Mutating a minibinder against peroxisomal trans-2-enoyl-CoA reductase

This site on peroxisomal trans-2-enoyl-CoA reductase posed a mixed chemical problem: a strand edge with backbone groups available for hydrogen bonding lay between helices bearing both nonpolar and acidic side chains. A script introduced mutations into a 78-residue minibinder directed at this surface. All structures and effects on binding described here were computed by prediction, and none was measured in a laboratory.

Target sequence: MGLVRSAALEFATDGIRVNGIAPGVIRSAQTLDPVNSLGEEGLATFAQTVPLGRVGNPEDIADVAAFLVSDKARYLTGQVIAVDGGTTISL

Starting binder: PPEFEEAGLIIIVQKKGEPKAILFIESPKKLFEEVLRLILEKFKEQGIDIEEAIGYAYGNPPEDAEKIIKEILEEARR

Computed backbone of the complex, before any changes:
């Protein structure tokens, strides 16, 4: 995460913004695998610990990514955004 | 001792006539393909006019990750 801040400062004079995303637990084919990962039951159990009451979907990450590179985020640089339904602030 | 334990994705987006935007996403390697595809779909859906978008995966060991990331960032300044 220091990498995002240092790159953002270095590149700011070029008008280049640098930001980051730290995803939480995301529903995917991998995390649904009950042998090598959480499986459906494990994801349901983990979701009970997430403040927003569910695990994320890939779309939750993609929407934030698109925002961060868009002109709507033109004053955001050097920021790492946790997109995790509140998980890290509840630990 | 590892200082960088997760793989990630660096996306460099060039919009026509504008400076690049750089995005780091911390993610397991197996998830990033799905996320990258959706991000590109969202760019198109939102009408973000992209001249070029380049995605790089980085990971362990830390020495290789730092070198790769530095080279990617230097390329982004061009």

In the starting model, binder Ile22, Phe24 and Glu26, on the second strand, paired with the backbone of target Arg17, Asn19 and Ile21. The binder's first helix lay along target Pro58 to Val69, and its second faced target Leu3 and Phe11. Each binder mutant was made from, and compared with, the best design so far, called the parent sequence.

The Phe24Ile+Leu31Phe+Arg77Lys mutant was predicted to bind more weakly than the parent sequence. On the pairing strand, Ile24 kept the backbone hydrogen bonds but lost target Val18. Loop residue 31 moved from target Ile26 to Gln30 and Thr31, while Lys77 in the second helix kept the salt bridge to target Asp14 but lost Glu10 and Phe11.

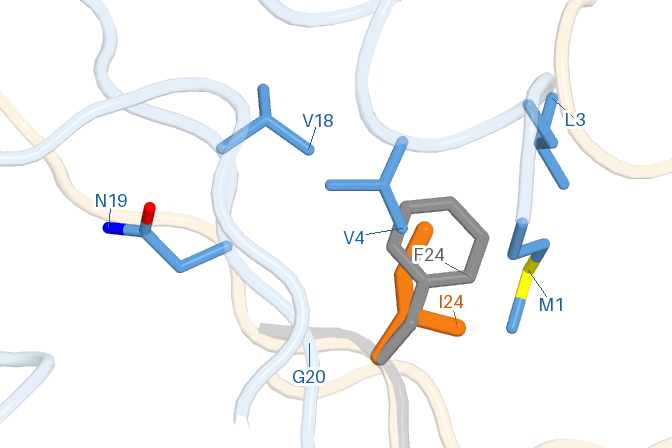
Phe24Ile near target Leu3, Val4 and Val18, with the old side chain gray, the new one orange and target residues blue. Only one of the repeated predictions is pictured each time, with dashes for its possible hydrogen bonds; only those that persist from model to model count as bonds in the text.

With Pro1Ser+Leu31Asp+Ile48Phe, predicted affinity climbed, and this mutant became the parent sequence. Loop residue 48, which had only grazed target Ser70, now rested against Val69, plausibly extending the nonpolar interface. Asp31 exchanged target Ile26 for the polar Gln30 and Thr31, and residue 1 made no lasting contact. The contributions could not be separated.

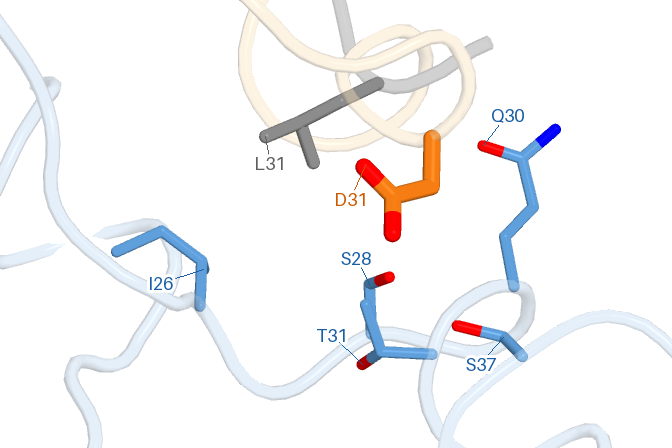
Leu31Asp near target Ile26, Gln30 and Thr31.

The Glu34Arg+Phe48Met mutant was modelled as associating far less readily than the parent. In the first helix, Glu34 had touched target Ser28 and Pro58 and hydrogen-bonded to the Ala29 backbone. Arginine, which lacks a side-chain acceptor, retained only the proline contact. Met48 still reached target Val69, though without an aromatic ring.

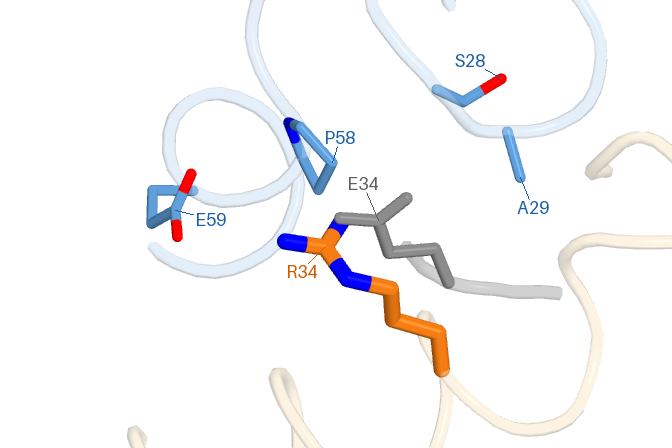
Glu34Arg near target Ser28, Ala29 and Pro58.

Phe43Trp+Ile69Ser gave a binder expected to bind far more weakly. The bulkier Trp43 in the first helix kept target Ala66 and Val69 but lost Ala65, and Ser69 in the second helix let go of target Leu3. Poorer nonpolar packing by both helices was a possible cause.

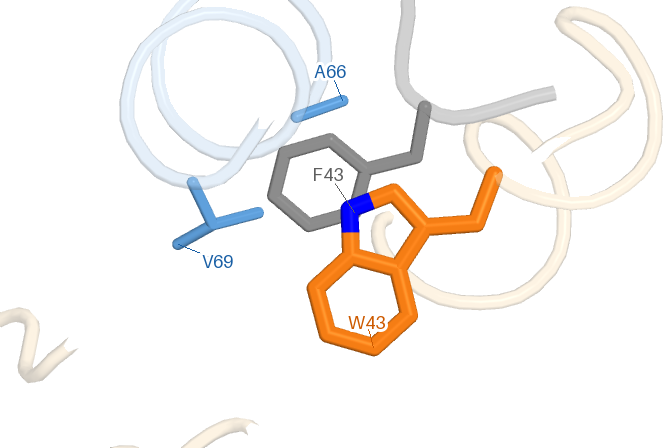
Phe43Trp near target Ala66 and Val69, with the old binder overlaid on the new pose.

Where Phe24Met+Ile69Ala was introduced, computed affinity fell. Met24 preserved the strand pairing and traded target Val18 for Leu3, while the shortened residue 69 went from packing against that leucine to scarcely reaching it. Methionine's flexibility or alanine's small surface may have been the cost.

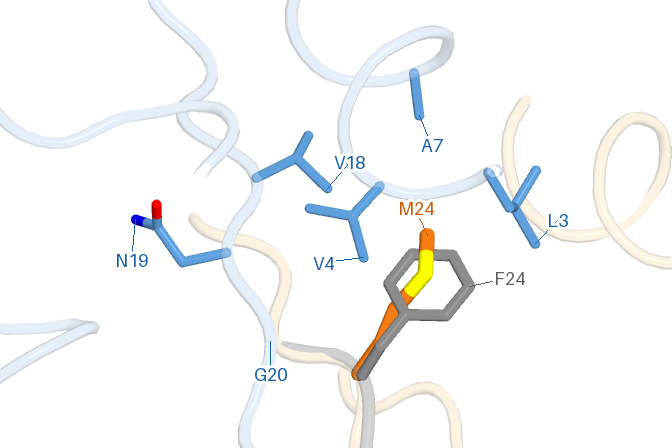
Phe24Met near target Leu3, Val4 and Val18.

The Glu26Met+Ile39Ala mutant was predicted to associate less readily. Strand residue 26 kept its backbone bond to target Ile21 and its contact with Val80. In the first helix, Ile39 had covered target Ala62 and Ala65, but alanine reached only the former, suggesting that these small residues needed a larger partner.

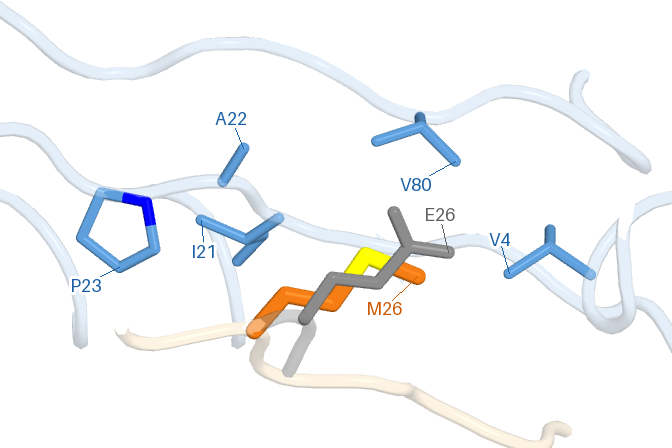
Glu26Met near target Ile21 and Val80.

Ile69Met+Leu73Lys was modelled as binding about as strongly as the parent and was not carried forward. Met69 added target Ser6 and Ala7 to the existing Leu3 contact, and Lys73 kept target Phe11 while also touching Glu10. The extra contacts along the second helix brought no evident benefit.

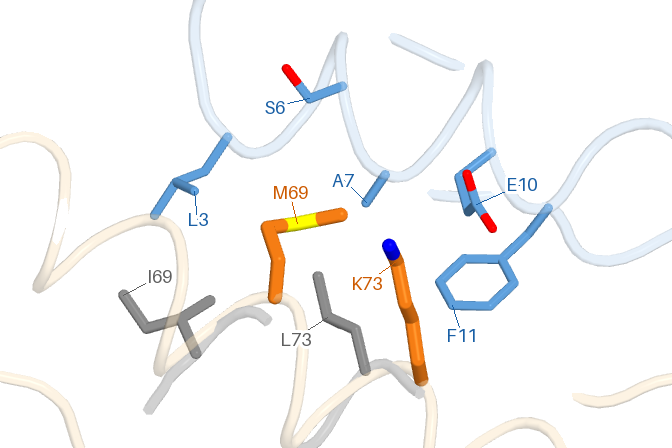
Ile69Met+Leu73Lys near target Leu3, Ala7, Glu10 and Phe11.

With Glu26Phe+Glu34Lys, predicted affinity declined. Phe26 remained paired with the target strand and gained target Val4. Lys34, like arginine before it, lost target Ser28 and the Ala29 hydrogen bond, which may have outweighed the added packing.

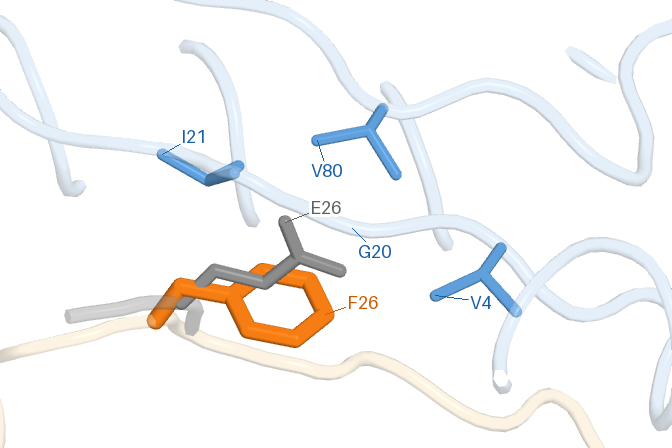
Glu26Phe near target Val4, Ile21 and Val80.

The Phe24Glu+Lys42Asp mutant was expected to associate far less readily. Glu24 lost target Val18 and placed a carboxylate against the nonpolar Val4. In the first helix, Asp42 replaced a salt bridge to target Asp63 with a close approach of negative charges. Both charge burial and repulsion were plausible penalties.

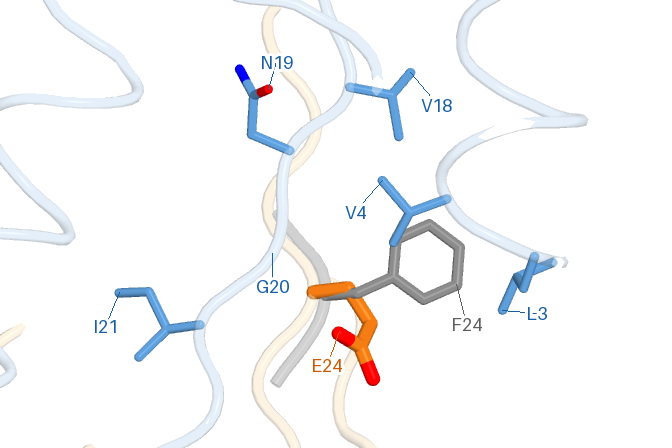
Phe24Glu near target Leu3, Val4 and Val18.

Lys42Phe+Tyr58Phe was predicted to bind far more weakly. Lys42 had touched target Ala62 and formed a salt bridge with Asp63, which phenylalanine cannot do, while Tyr58 on the third strand had only brushed target Met1. The mutant could not be placed reliably, so its contacts offered no explanation.

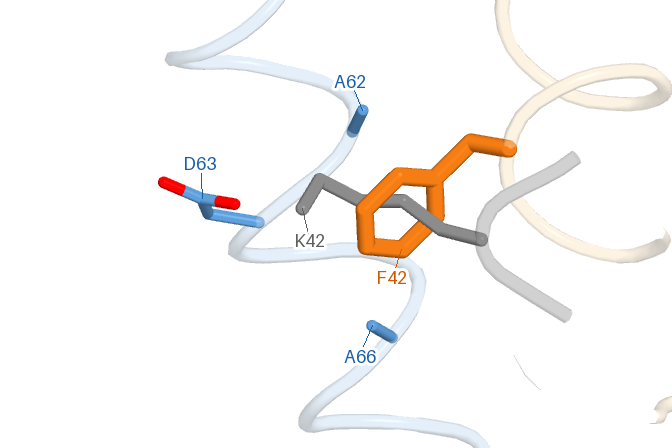
Lys42Phe near target Ala62, Asp63 and Ala66.

Where Glu6Asp+Phe24Ile was made, computed affinity rose, and this became the parent sequence. Ile24 retained the backbone pairing and target Val4 while exchanging Val18 for Leu3, and loop residue 6 had no stable contact in either form. Isoleucine's branched shape suits strands, but the same mutation had appeared in an unfavorable combination earlier, so any benefit may have depended on the accompanying residues.

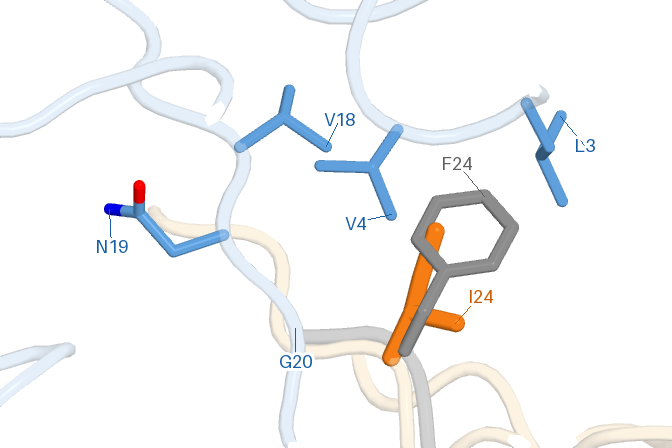
Phe24Ile near target Leu3, Val4 and Asn19.

The Ala21Asp+Ile24Tyr+Glu33Lys mutant was modelled as associating far less readily than the new parent. On the pairing strand, Asp21 gained a salt bridge to target Arg17 but put a charge against Val69, where alanine had sat. Tyr24 lost target Leu3, and binder Ile22 lost target Phe11. Residue 33 in the first helix made no lasting contact before or after.

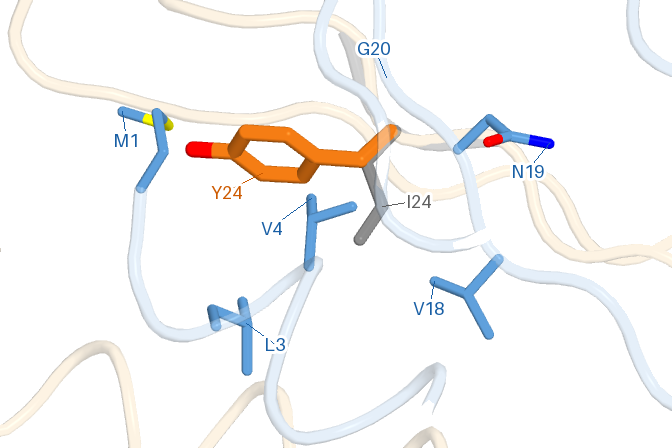
Ile24Tyr near target Leu3, Val4 and Val18.

Ser1Pro+Ile24Phe+Asp31Met gave far weaker predicted binding. Phe24 regained target Val18, and residue 1 still had no stable contact. Met31 kept target Ile26, lost Ser28 and made a backbone hydrogen bond to Gln30. The binder loop before the pairing strand lost target Gly15 and Ile16, but the contacts did not clearly explain so large a drop.

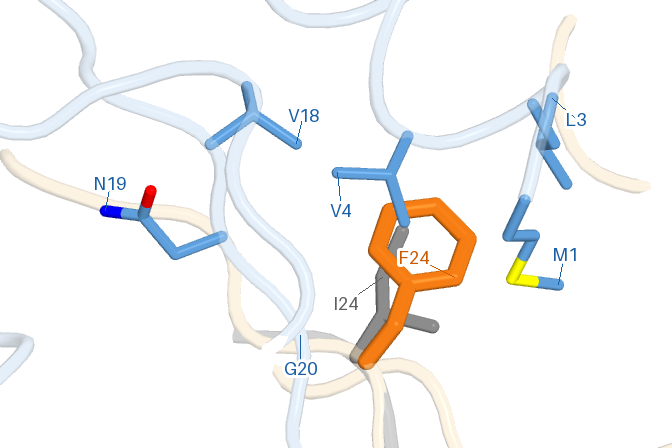
Ile24Phe near target Leu3, Val4 and Val18.

With Ala21Asp+Ile24Tyr, modelled affinity fell sharply. Asp21 again bridged to target Arg17, this time losing Val69, and Tyr24 again lost target Leu3. Glu33Lys was therefore not needed for a large decline, although the remaining mutations were still not separated.

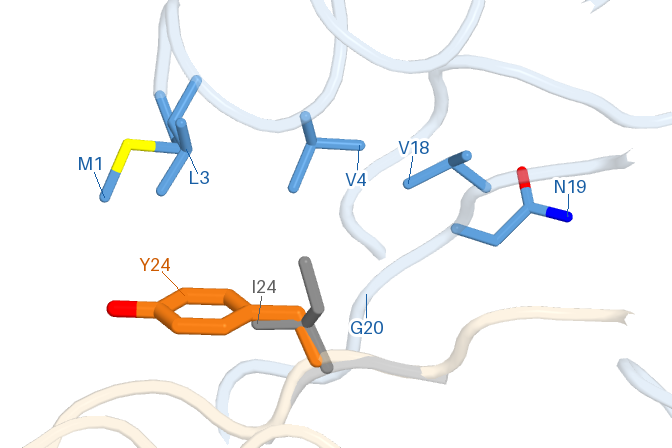
Ile24Tyr near target Met1, Leu3 and Val4.

The Ile22Tyr+Glu34Gln+Val35Met mutant was predicted to associate far less readily and adopted a different pose. Ile22 had nestled among target Phe11, Ile16 and Val18 while pairing with Arg17 and Asn19. Tyrosine kept none of this, perhaps because it did not fit. In the first helix, Gln34 lost target Ser28 and Ala29, while Met35 added target Ile26 to Pro58 and Ile61.

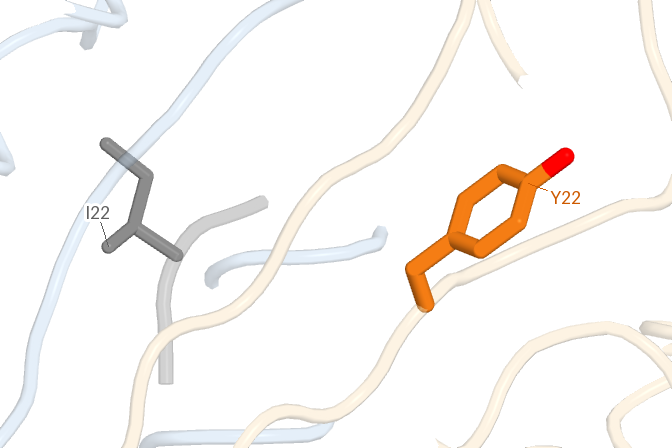
Ile22Tyr with the old binder overlaid on the new pose and no target residue close enough to draw.

Ile24Tyr+Ile39Ala was expected to bind far more weakly. Tyr24 exchanged target Leu3 for Met1, Ala39 again fell short of target Ala65, and binder Ile22 lost target Phe11. That last loss had accompanied each Tyr24 mutant, suggesting that the larger side chain disturbed neighboring packing.

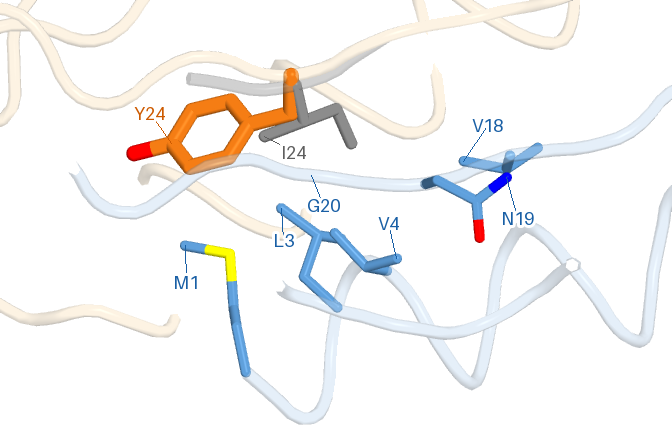
Ile24Tyr near target Met1, Val4 and Val18.

Where Ile22Asn+Phe43Trp was introduced, predicted affinity dropped steeply and the pose shifted. Asn22 lost both the nonpolar contacts and the backbone pairing of isoleucine, as tyrosine had, so excess bulk alone seemed an insufficient explanation at this position. Trp43 kept target Val69 and hydrogen-bonded to the Ala65 backbone, but no longer packed against Ala65 or Ala66.

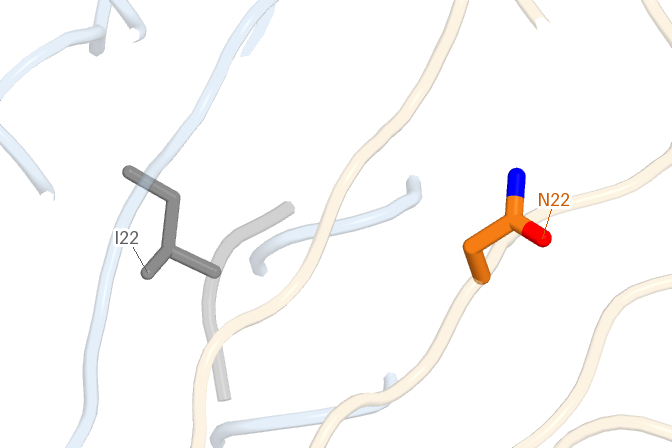
Ile22Asn with the old binder overlaid on the new pose and no target residue near enough to show.

The Ile10Glu+Ala21Asp mutant was computed to associate far less readily. Residue 10 on the first strand only skimmed target Leu3 in either form, while Asp21 again traded target Val69 for a salt bridge to Arg17. Charges on these strands may also have disturbed the binder's own fold, which the contacts could not establish.

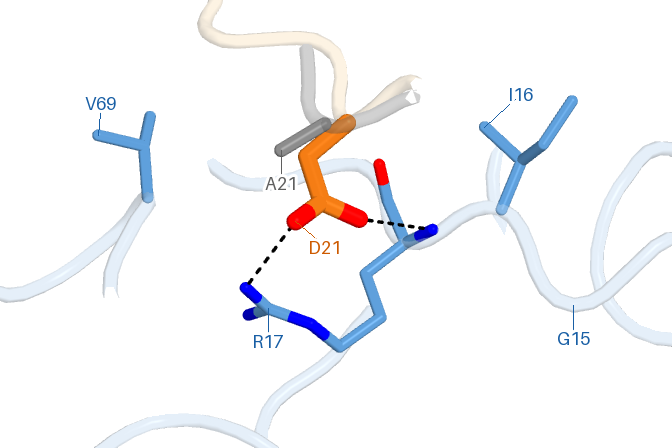
Ala21Asp near target Arg17 and Val69.

Ser1Gly+Asp31Asn+Ile39Ala gave far weaker modelled binding. Asn31 left target Ile26 and Ser28 for a marginal contact with Gln30, Ala39 once more lost target Ala65, and residue 1 remained unengaged. The loop and the first helix may have loosened together.

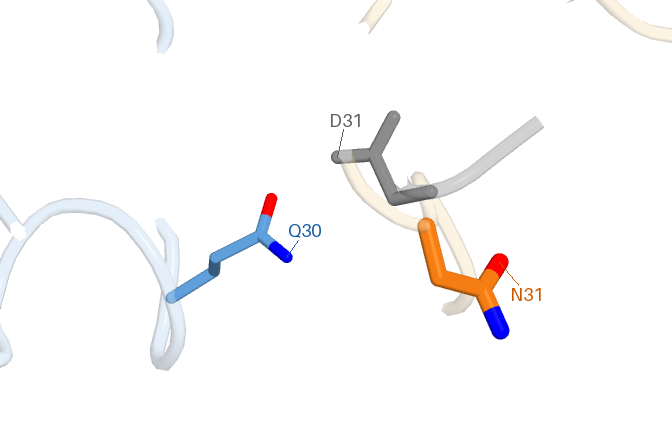
Asp31Asn near target Gln30, with the old binder overlaid on the new pose.

The best design overall carried Pro1Ser+Glu6Asp+Phe24Ile+Leu31Asp+Ile48Phe. It was predicted to bind far better than the starting binder, with a confidently modelled interface.

Final binder: SPEFEDAGLIIIVQKKGEPKAILIIESPKKDFEEVLRLILEKFKEQGFDIEEAIGYAYGNPPEDAEKIIKEILEEARR

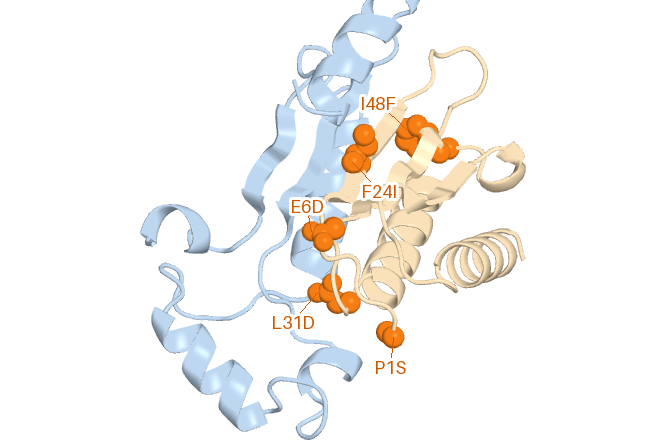
The final complex, with the target pale blue, the binder pale orange and side chains that differ from the start as orange spheres.

Because mutations always came in combination, the preferences at single positions remained inferences. The predictions favored a binder strand paired with target Arg17 to Ile21 and carrying compact nonpolar side chains: Ala21 against target Val69, Ile22 among target Phe11, Ile16 and Val18, and, in the final background, Ile24 against target Leu3 and Val4. Along the target helix, they favored substantial hydrophobic groups, with binder Ile39, Phe43 and Phe48 covering target Ala62, Ala65, Ala66 and Val69. The favored polar residues were binder Asp31 beside target Ser28, binder Glu34 bonded to the target Ala29 backbone, and binder Lys42 opposite target Asp63.

The predictions tolerated methionine at binder position 69 together with lysine at 73. They disfavored combinations that put acids at binder positions 21, 24 or 42, tyrosine at 22 or 24, asparagine at 22, a positive charge at 34, tryptophan at 43, or small side chains at 39 or 69.